Q: An exposed leucine sits on a strand of the target, a POTRA domain from the outer membrane protein assembly factor BamA of Nitratidesulfovibrio vulgaris.

The target sequence is: VYINRVLVEGNQKTRDNVVLREMRIADGDMFEGAKLRRSNERLNRTRYFSQVDTELVPTQKEDEVDLKVKVKEQ

The starting nanobody is: QLQLVESGGGLVQAGGSLRLSCTASGFIYIMGWFRQGPGKEREFVASIKWRDGSTNYADSVKGRFTISRDNAKNTLYLQMNSLKSEDTAVYYCAAADFKLRGLRFRVEFADYWGKGTRVTVSS

Folding the sequences together gives this model.
């Protein structure tokens, strides 16, 4: 299963790149749960966000998912 | 950091029953059971979402296996009835701590795995 897009939500004052640079999983990567867990740990260590939620969502292709990273800014 | 410990495997006659347990040491969004038979790839058996208790089963086990949970003990169960020789496998407890919306719990989504417990069904 491959990541189609990593989508960032909930960031009004923080640019998407601030979230994306902490991710250890990116568009086009094979999904690995360990990389997602590591990404979540890295985001929490920044202290920029009071909450980080990650969610896998279907696309139109069965072997492909989107990764939604929903944050609440500090 | 999340650890999963399975128990309950063993040797059982066809038509018999066995109950597997898996204890988790941390936060869980979804848990499930997977199995790997001799010479086969690891396959989905059943899953349960921790919050609302919703379940999914592989077609091959529907009506025979029941997945359940005990939230107070952070423990997952698999009641296996009417066992067949095809059910012979190493059974793995698996978990994820992220949400799955509109997706079945697949091997690729499990980020925590137990070491497995062997189930042998003799005919």
């Amino acid at each position: 299963v491959y990541i189609n897009r990593v989508l960032v939500e909930g960031n009004q004052k923080t640019r998407d790149n601030v979230v994306l640079r902490e991710m250890r999983i990116a568009d086009g990567d094979m999904f690995e749960g360990a990389k997602l867990r590591r990404s979540n740990e890295r985001l929490n260590r920044t202290r920029y966000f009071s909450q980080v939620d990650t969610e896998l969502v279907p696309t139109q292709k069965e072997d492909e998912v989107d990764l939604k990273v929903k944050v609440k800014e500090q | 950091q999340l650890q999963l410990v399975e128990s309950g495997g063993g040797l059982v006659q066809a038509g018999g029953s066995l109950r597997l347990s898996c204890t988790a040491s941390g936060f869980i969004y979804i848990m499930g059971w997977f199995r790997q038979g001799p010479g086969k790839e690891r396959e989905f058996v059943a899953s349960i979402k921790w919050r609302d208790g919703s379940t999914n089963y592989a077609d091959s086990v529907k009506g025979r296996f029941t997945i359940s949970r005990d939230n107070a003990k952070n423990t997952l169960y698999l009641q296996m009835n009417s066992l067949k020789s095809e059910d012979t496998a190493v059974y793995y407890c698996a978990a994820a701590d992220f949400k799955l919306r509109g997706l079945r719990f697949r091997v690729e989504f499990a980020d925590y795995w137990g070491k497995g417990t062997r189930v042998t069904v003799s005919s």

How does this binder meet that leucine?

A: Its CDR3 loop runs along the strand and surrounds target Leu56 with Phe98, Leu100, Leu103 and Phe109, while the loop's end reaches a target helix carrying Arg37. Numbering is sequential along each chain and follows no antibody scheme. The structures and every effect on binding described here come from computation rather than experiment.

Q: What does the first round, Glu108Leu + Asp111Ala in CDR3, do?

A: The pair ranks higher and becomes the parent sequence, the base for further mutations. Leu108 lies against target Val1 as the glutamate did, while position 111 gives up target Gly33 and just grazes Arg37. Binder Leu103 loses target Val57, and binder Tyr112 its hydrogen bond to Arg37. A nonpolar neighbour may suit Val1 better, but neither mutation can be credited separately.

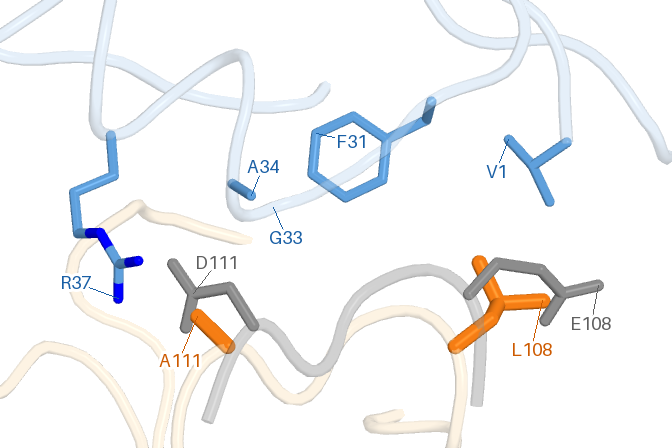
Glu108Leu + Asp111Ala near target Val1, Gly33 and Arg37, with old side chains gray, new ones orange and target residues blue. The close-ups each come from a single predicted structure, whose polar contacts are dashed; a bond that most other predictions lack is treated as absent in the text.

Q: And Leu103Phe, in the middle of that loop?

A: Predicted affinity falls, so Leu103 stays. The leucine rests on target Leu56, Pro58 and Val65, and phenylalanine adds Val57. Elsewhere, binder Arg101 gains target Pro58, but binder Phe109 loses Val1. The larger ring may shift the loop at its neighbours' expense.

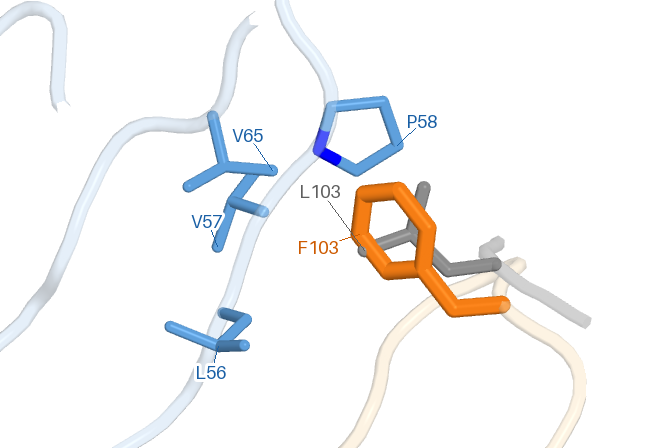
Leu103Phe beside target Leu56, Val57, Pro58 and Val65.

Q: How does Phe98Thr + Leu100Lys fare?

A: It ranks far lower and is dropped. In the parent sequence, Phe98 touches target Phe31, Leu36, Thr54 and Leu56, and Leu100 also covers Leu56. The variant cannot be placed reliably, so its contacts are unknown. Losing both hydrophobic side chains over a largely nonpolar patch is a plausible cause.

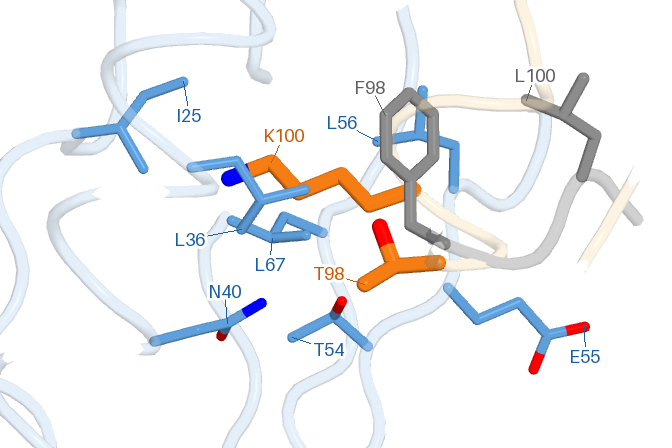
Phe98Thr + Leu100Lys overlaid on the parent's pose, near target Leu36, Thr54 and Leu56.

Q: What about Arg51Ser + Arg101Gly?

A: They are predicted to weaken binding and are not kept. Position 51, in CDR2, has no lasting target contact either way. Gly101 retains the backbone hydrogen bond to target Leu56 but loses arginine's salt bridge to Glu55 and its packing against Glu55 and Val57. Binder Leu100 also leaves Leu56, perhaps because glycine loosens the segment.

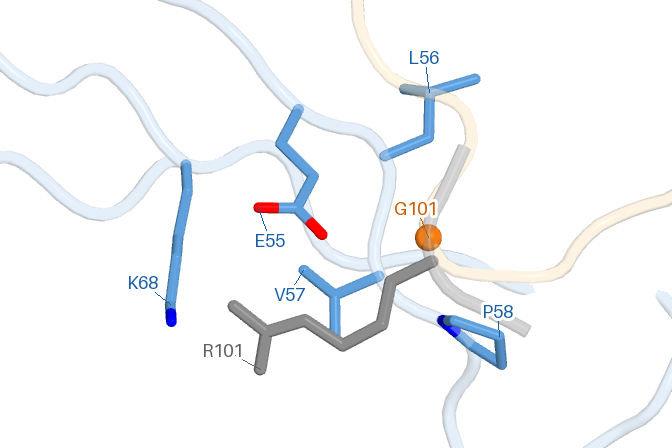
Arg101Gly beside target Glu55, Leu56 and Val57.

Q: What comes of Lys99Arg + Tyr112Trp?

A: Predicted affinity rises, and both enter the parent sequence. Arg99 keeps lysine's backbone hydrogen bonds to target Thr54 and Leu56 and adds a salt bridge to Glu55. Trp112 leans on target Arg37 as tyrosine did. Binder Ala111 now settles against Arg37 too, while Leu108 leaves target Val1. Arginine's broad charged group may suit the acidic strand, though this round does not isolate it.

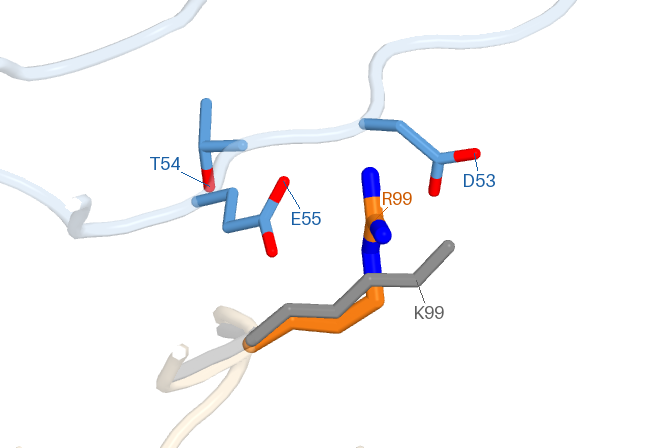
Lys99Arg beside target Asp53, Thr54 and Glu55.

Q: And Arg51Ser + Arg101Ser?

A: This pair is predicted to be tolerated, ranking about level, and the parent sequence stands. Position 51 still makes no steady contact. Ser101 loses target Glu55 but keeps the Leu56 backbone bond and, unlike glycine, touches Val57. With binder Arg99 now bridging to Glu55, the charge at 101 may matter less.

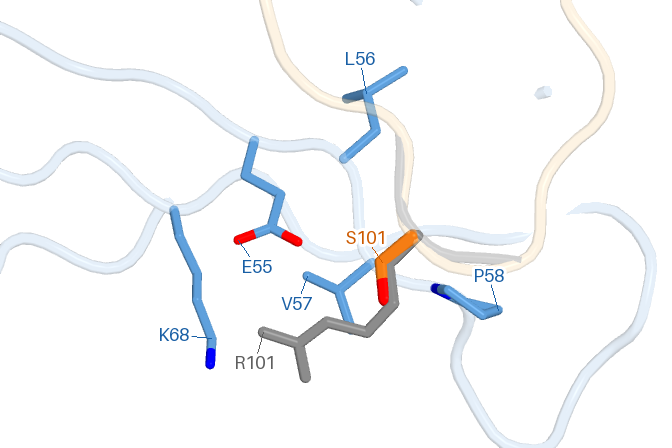
Arg101Ser with target Glu55, Val57 and Lys68.

Q: What does Phe98Asn do alone?

A: It is predicted to strengthen binding and is carried forward. Asn98 keeps target Leu36 and Thr54 while giving up Phe31 and Leu56, and neighbouring binder Asp97 gains backbone hydrogen bonds to target Asn40 and Thr54. The smaller, polar residue probably lets the loop settle where these bonds can form, outweighing the lost packing.

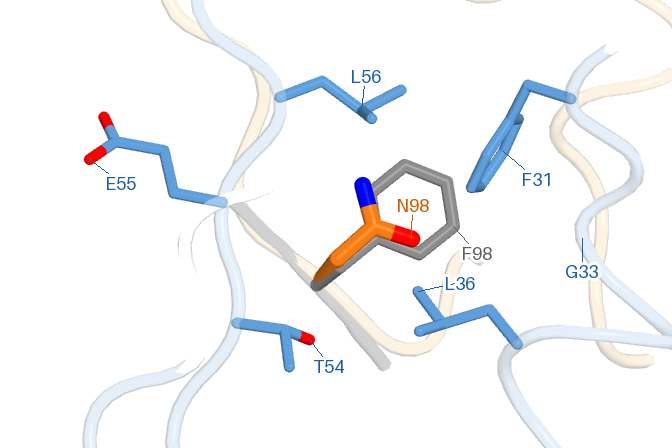
Phe98Asn among target Phe31, Leu36, Thr54 and Leu56.

Q: How about Ile28Thr + Trp112Tyr?

A: The pair is predicted to be severely damaging and is discarded. In the parent sequence, Ile28 in CDR1 has no consistent target contact, and Trp112 lies against target Arg37. The variant has no dependable binding position, so contacts do not explain the drop.

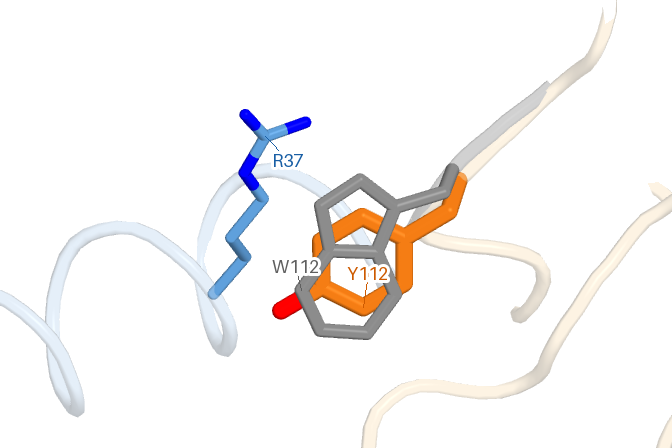
Trp112Tyr superimposed on the parent's pose, beside target Arg37.

Q: What happens with Asn98Leu + Leu108Val?

A: Predicted affinity falls sharply, and neither is kept. Leu98 adds target Phe31, Glu55 and Leu56 to asparagine's contacts, and Val108 preserves the backbone hydrogen bond that Leu108 now makes with target Gly33. However, binder Asp97 loses its backbone bond to target Asn40, and binder Leu103 loses Val65. Extra packing at one position may come at the cost of how the whole loop sits.

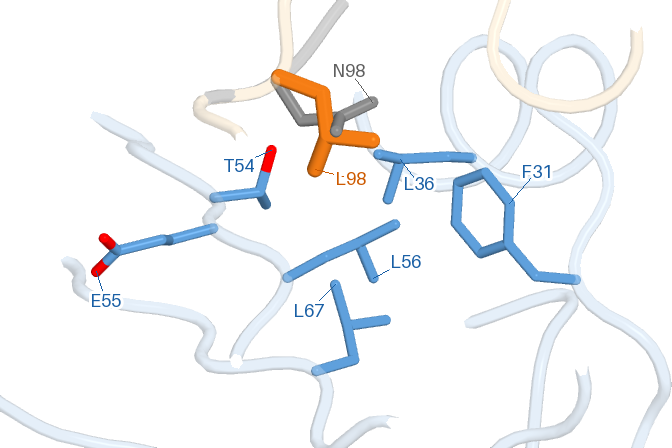
Asn98Leu near target Phe31, Leu36, Glu55 and Leu56.

Q: And Arg99Lys + Phe109Ala?

A: They are predicted to destabilize the complex greatly, so the parent sequence stays. There, Arg99 forms salt bridges with target Asp53 and Glu55, and Phe109 covers target Val1, Phe31 and Leu56. The variant's placement is uncertain. Alanine could leave that hydrophobic patch bare, and lysine may span the acids less well.

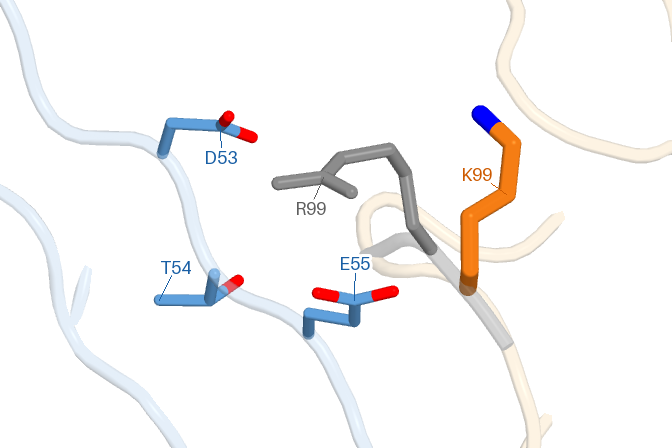
Arg99Lys laid onto the parent's pose, near target Asp53 and Glu55.

Q: What of Arg99Lys + Arg106Phe?

A: It ranks far lower and is set aside. In the parent sequence, Arg106 touches target Val1 and pairs with Asp63, a salt bridge phenylalanine cannot make. No trustworthy arrangement emerges, and the cost could come from either mutation or both.

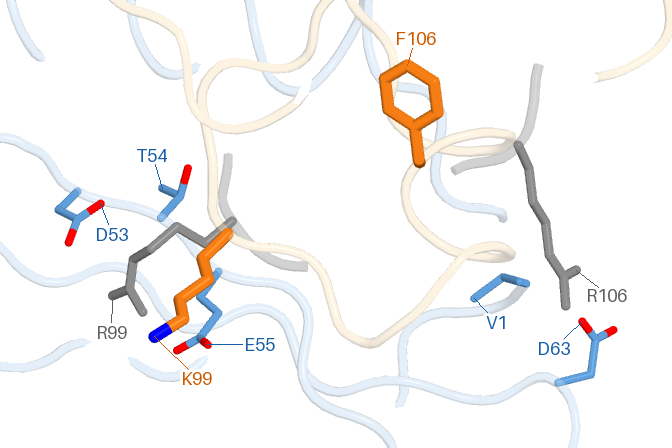
Arg99Lys + Arg106Phe overlaid on the parent's pose, with target Val1, Asp53, Glu55 and Asp63.

Q: How does Arg101Ile compare?

A: It ranks lower, so arginine remains. Isoleucine keeps the backbone bond to target Leu56 and lies against Glu55, Leu56 and Val57, but has no charge for Glu55. Binder Arg99 also loses its bridge to target Asp53. Since uncharged serine is tolerated, the trouble may be isoleucine's branching near the backbone.

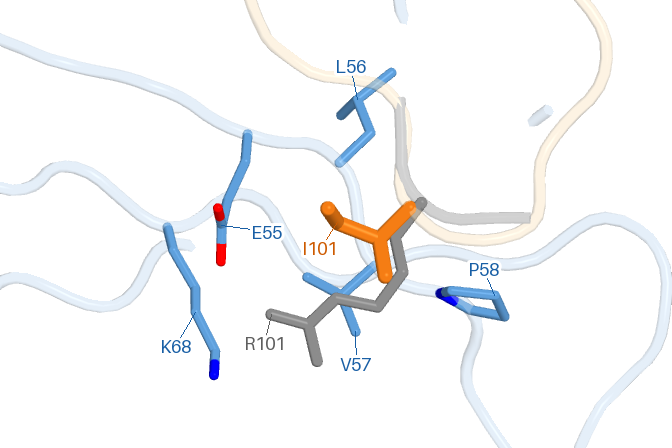
Arg101Ile alongside target Glu55, Leu56 and Val57.

Q: What does Arg106Ser + Ala111Val give?

A: Binding is predicted to weaken greatly, and the pair is dropped. In the parent sequence, Ala111 fits against target Arg37 and makes a backbone hydrogen bond to it. Valine might crowd that spot, and serine cannot replace the salt bridge from binder Arg106 to target Asp63. Without a reliable model of this complex, both ideas are tentative.

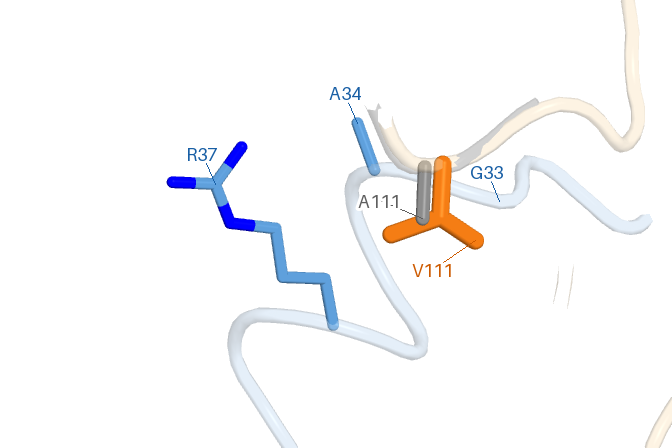
Ala111Val placed on the parent's pose, near target Gly33, Ala34 and Arg37.

Q: And Asp97Thr + Trp112Asp, at the two ends of CDR3?

A: This variant ranks far lower and is not kept. Asp112 swaps tryptophan's packing for a salt bridge with target Arg37. Thr97 only brushes target Arg37 and Asn40, losing the hydrogen bonds to Asn40 and Thr54. The new charge pair apparently cannot repay those losses.

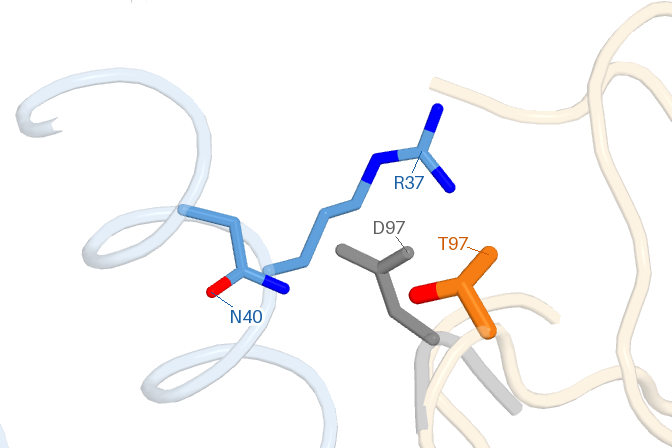
Asp97Thr beside target Arg37 and Asn40.

Q: What about Tyr29Arg, in CDR1?

A: It is predicted to be highly damaging, so Tyr29 stays. Tyrosine's hydrogen bond to target Asp53 becomes a salt bridge, but binder Asp97 loses its hydrogen bonds to target Asn40 and Thr54. A locally attractive charge seems to disturb a more valuable network nearby.

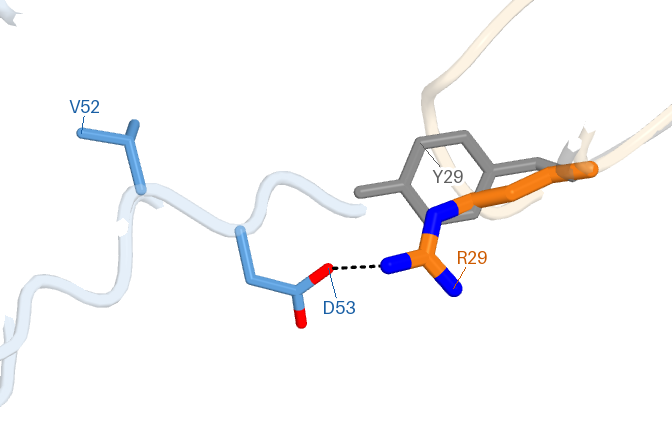
Tyr29Arg beside target Val52 and Asp53.

Q: How does Asp97Glu + Ala111His turn out?

A: Predicted affinity falls steeply, and the parent sequence is retained. The original residues sit close to the target helix, Asp97 at Asn40 and Ala111 at Arg37. Both replacements are larger and may not fit, although the variant's position is too uncertain to show this.

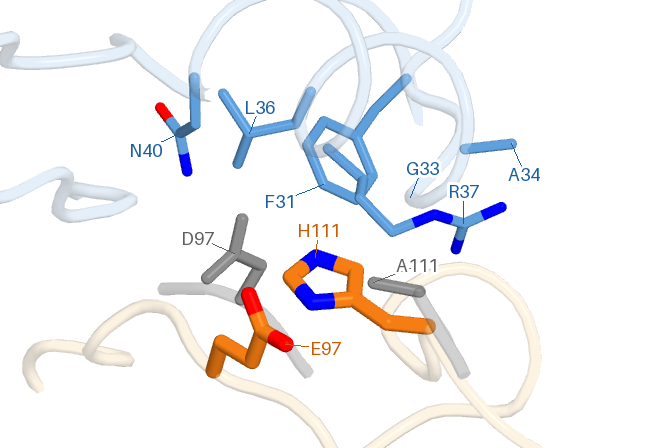
Asp97Glu + Ala111His superimposed on the parent's pose, near target Gly33, Arg37 and Asn40.

Q: And Arg101Thr?

A: It is predicted to destabilize the complex severely and is discarded. Threonine merely grazes target Pro58, losing Glu55, Val57 and even the backbone bond to Leu56 that glycine, serine and isoleucine preserve. It branches as isoleucine does, which may hinder the fit, but why it is so much more disruptive is unclear.

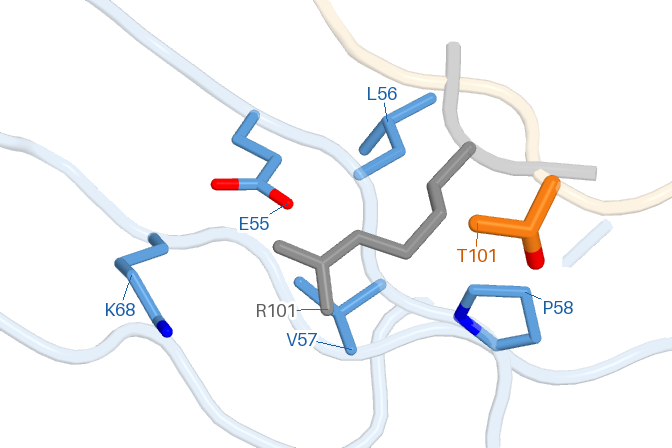
Arg101Thr with target Glu55, Leu56, Val57 and Pro58.

Q: What does Ile30Val + Trp112Tyr do?

A: Predicted affinity is about unchanged, and the parent sequence stands. Neither residue at CDR1 position 30 holds a target contact. Tyr112 rests on target Arg37 as tryptophan does, though binder Arg106 loses its touch on Val1. Either ring seems adequate, which points indirectly to Ile28Thr in the earlier drop, perhaps through the shape of CDR1.

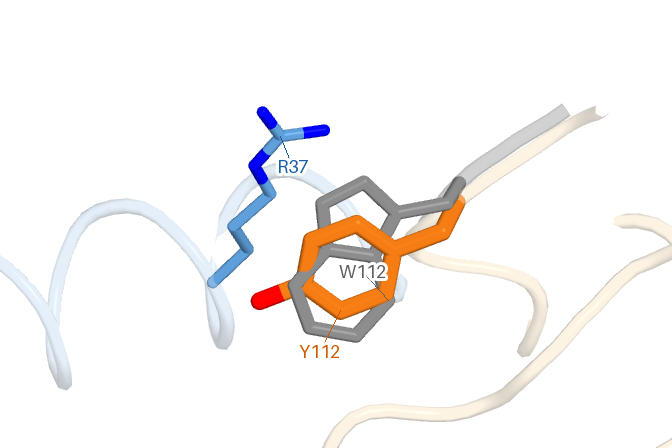
Trp112Tyr next to target Arg37.

Q: And Phe109Trp + Trp112Tyr?

A: The pair ranks far lower and is not adopted. No credible placement shows what becomes of the contacts from Phe109 to target Val1, Phe31 and Leu56, or from position 112 to Arg37. With Tyr112 tolerated in the previous round, the likelier cause is tryptophan's bulk at 109.

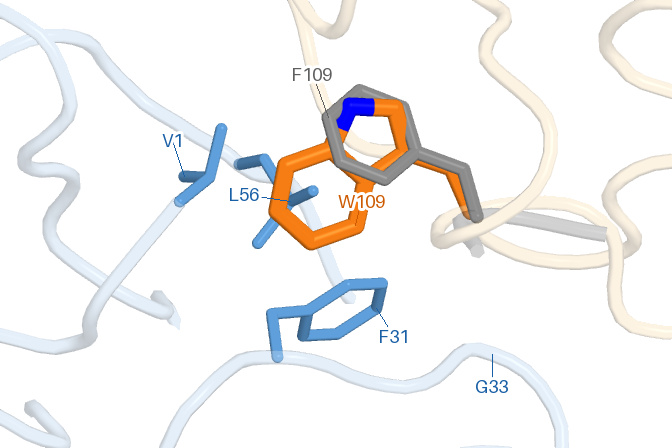
Phe109Trp laid onto the parent's pose, among target Val1, Phe31 and Leu56.

Q: Which design ranks highest overall?

A: The one carrying Phe98Asn + Lys99Arg + Glu108Leu + Asp111Ala + Tyr112Trp. It ranks far higher than the start, and its interface is predicted with confidence.

Its sequence is: QLQLVESGGGLVQAGGSLRLSCTASGFIYIMGWFRQGPGKEREFVASIKWRDGSTNYADSVKGRFTISRDNAKNTLYLQMNSLKSEDTAVYYCAAADNRLRGLRFRVLFAAWWGKGTRVTVSS

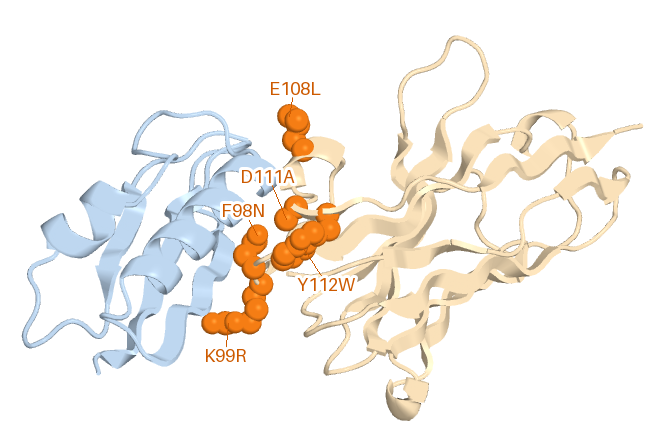
The whole final complex, with the target pale blue, the binder pale orange and side chains that differ from the start as orange spheres.

Q: What does this target want from a binder?

A: The predictions favor a loop whose backbone pairs with target Thr54 and Leu56 through binder positions 99 and 101. Arginine at 99 complements target Asp53 and Glu55, while 101 accepts arginine or, alongside Arg99, serine. Asparagine at 98 appears to let binder Asp97 hydrogen-bond to target Asn40 and Thr54.

Around that core, the favored design covers target Leu56 and its nonpolar neighbours with Leu100, Leu103 and Phe109. It meets target Arg37 with a small residue at 111 and an aromatic ring at 112, and it keeps binder Tyr29 on target Asp53, Leu108 on Gly33 and Arg106 on Asp63.

The predictions disfavor isoleucine or threonine at 101, extra bulk at 103, and probably a much larger or smaller residue at 109. They also argue against adding a salt bridge or more packing when the price is the hydrogen bonding of binder Asp97.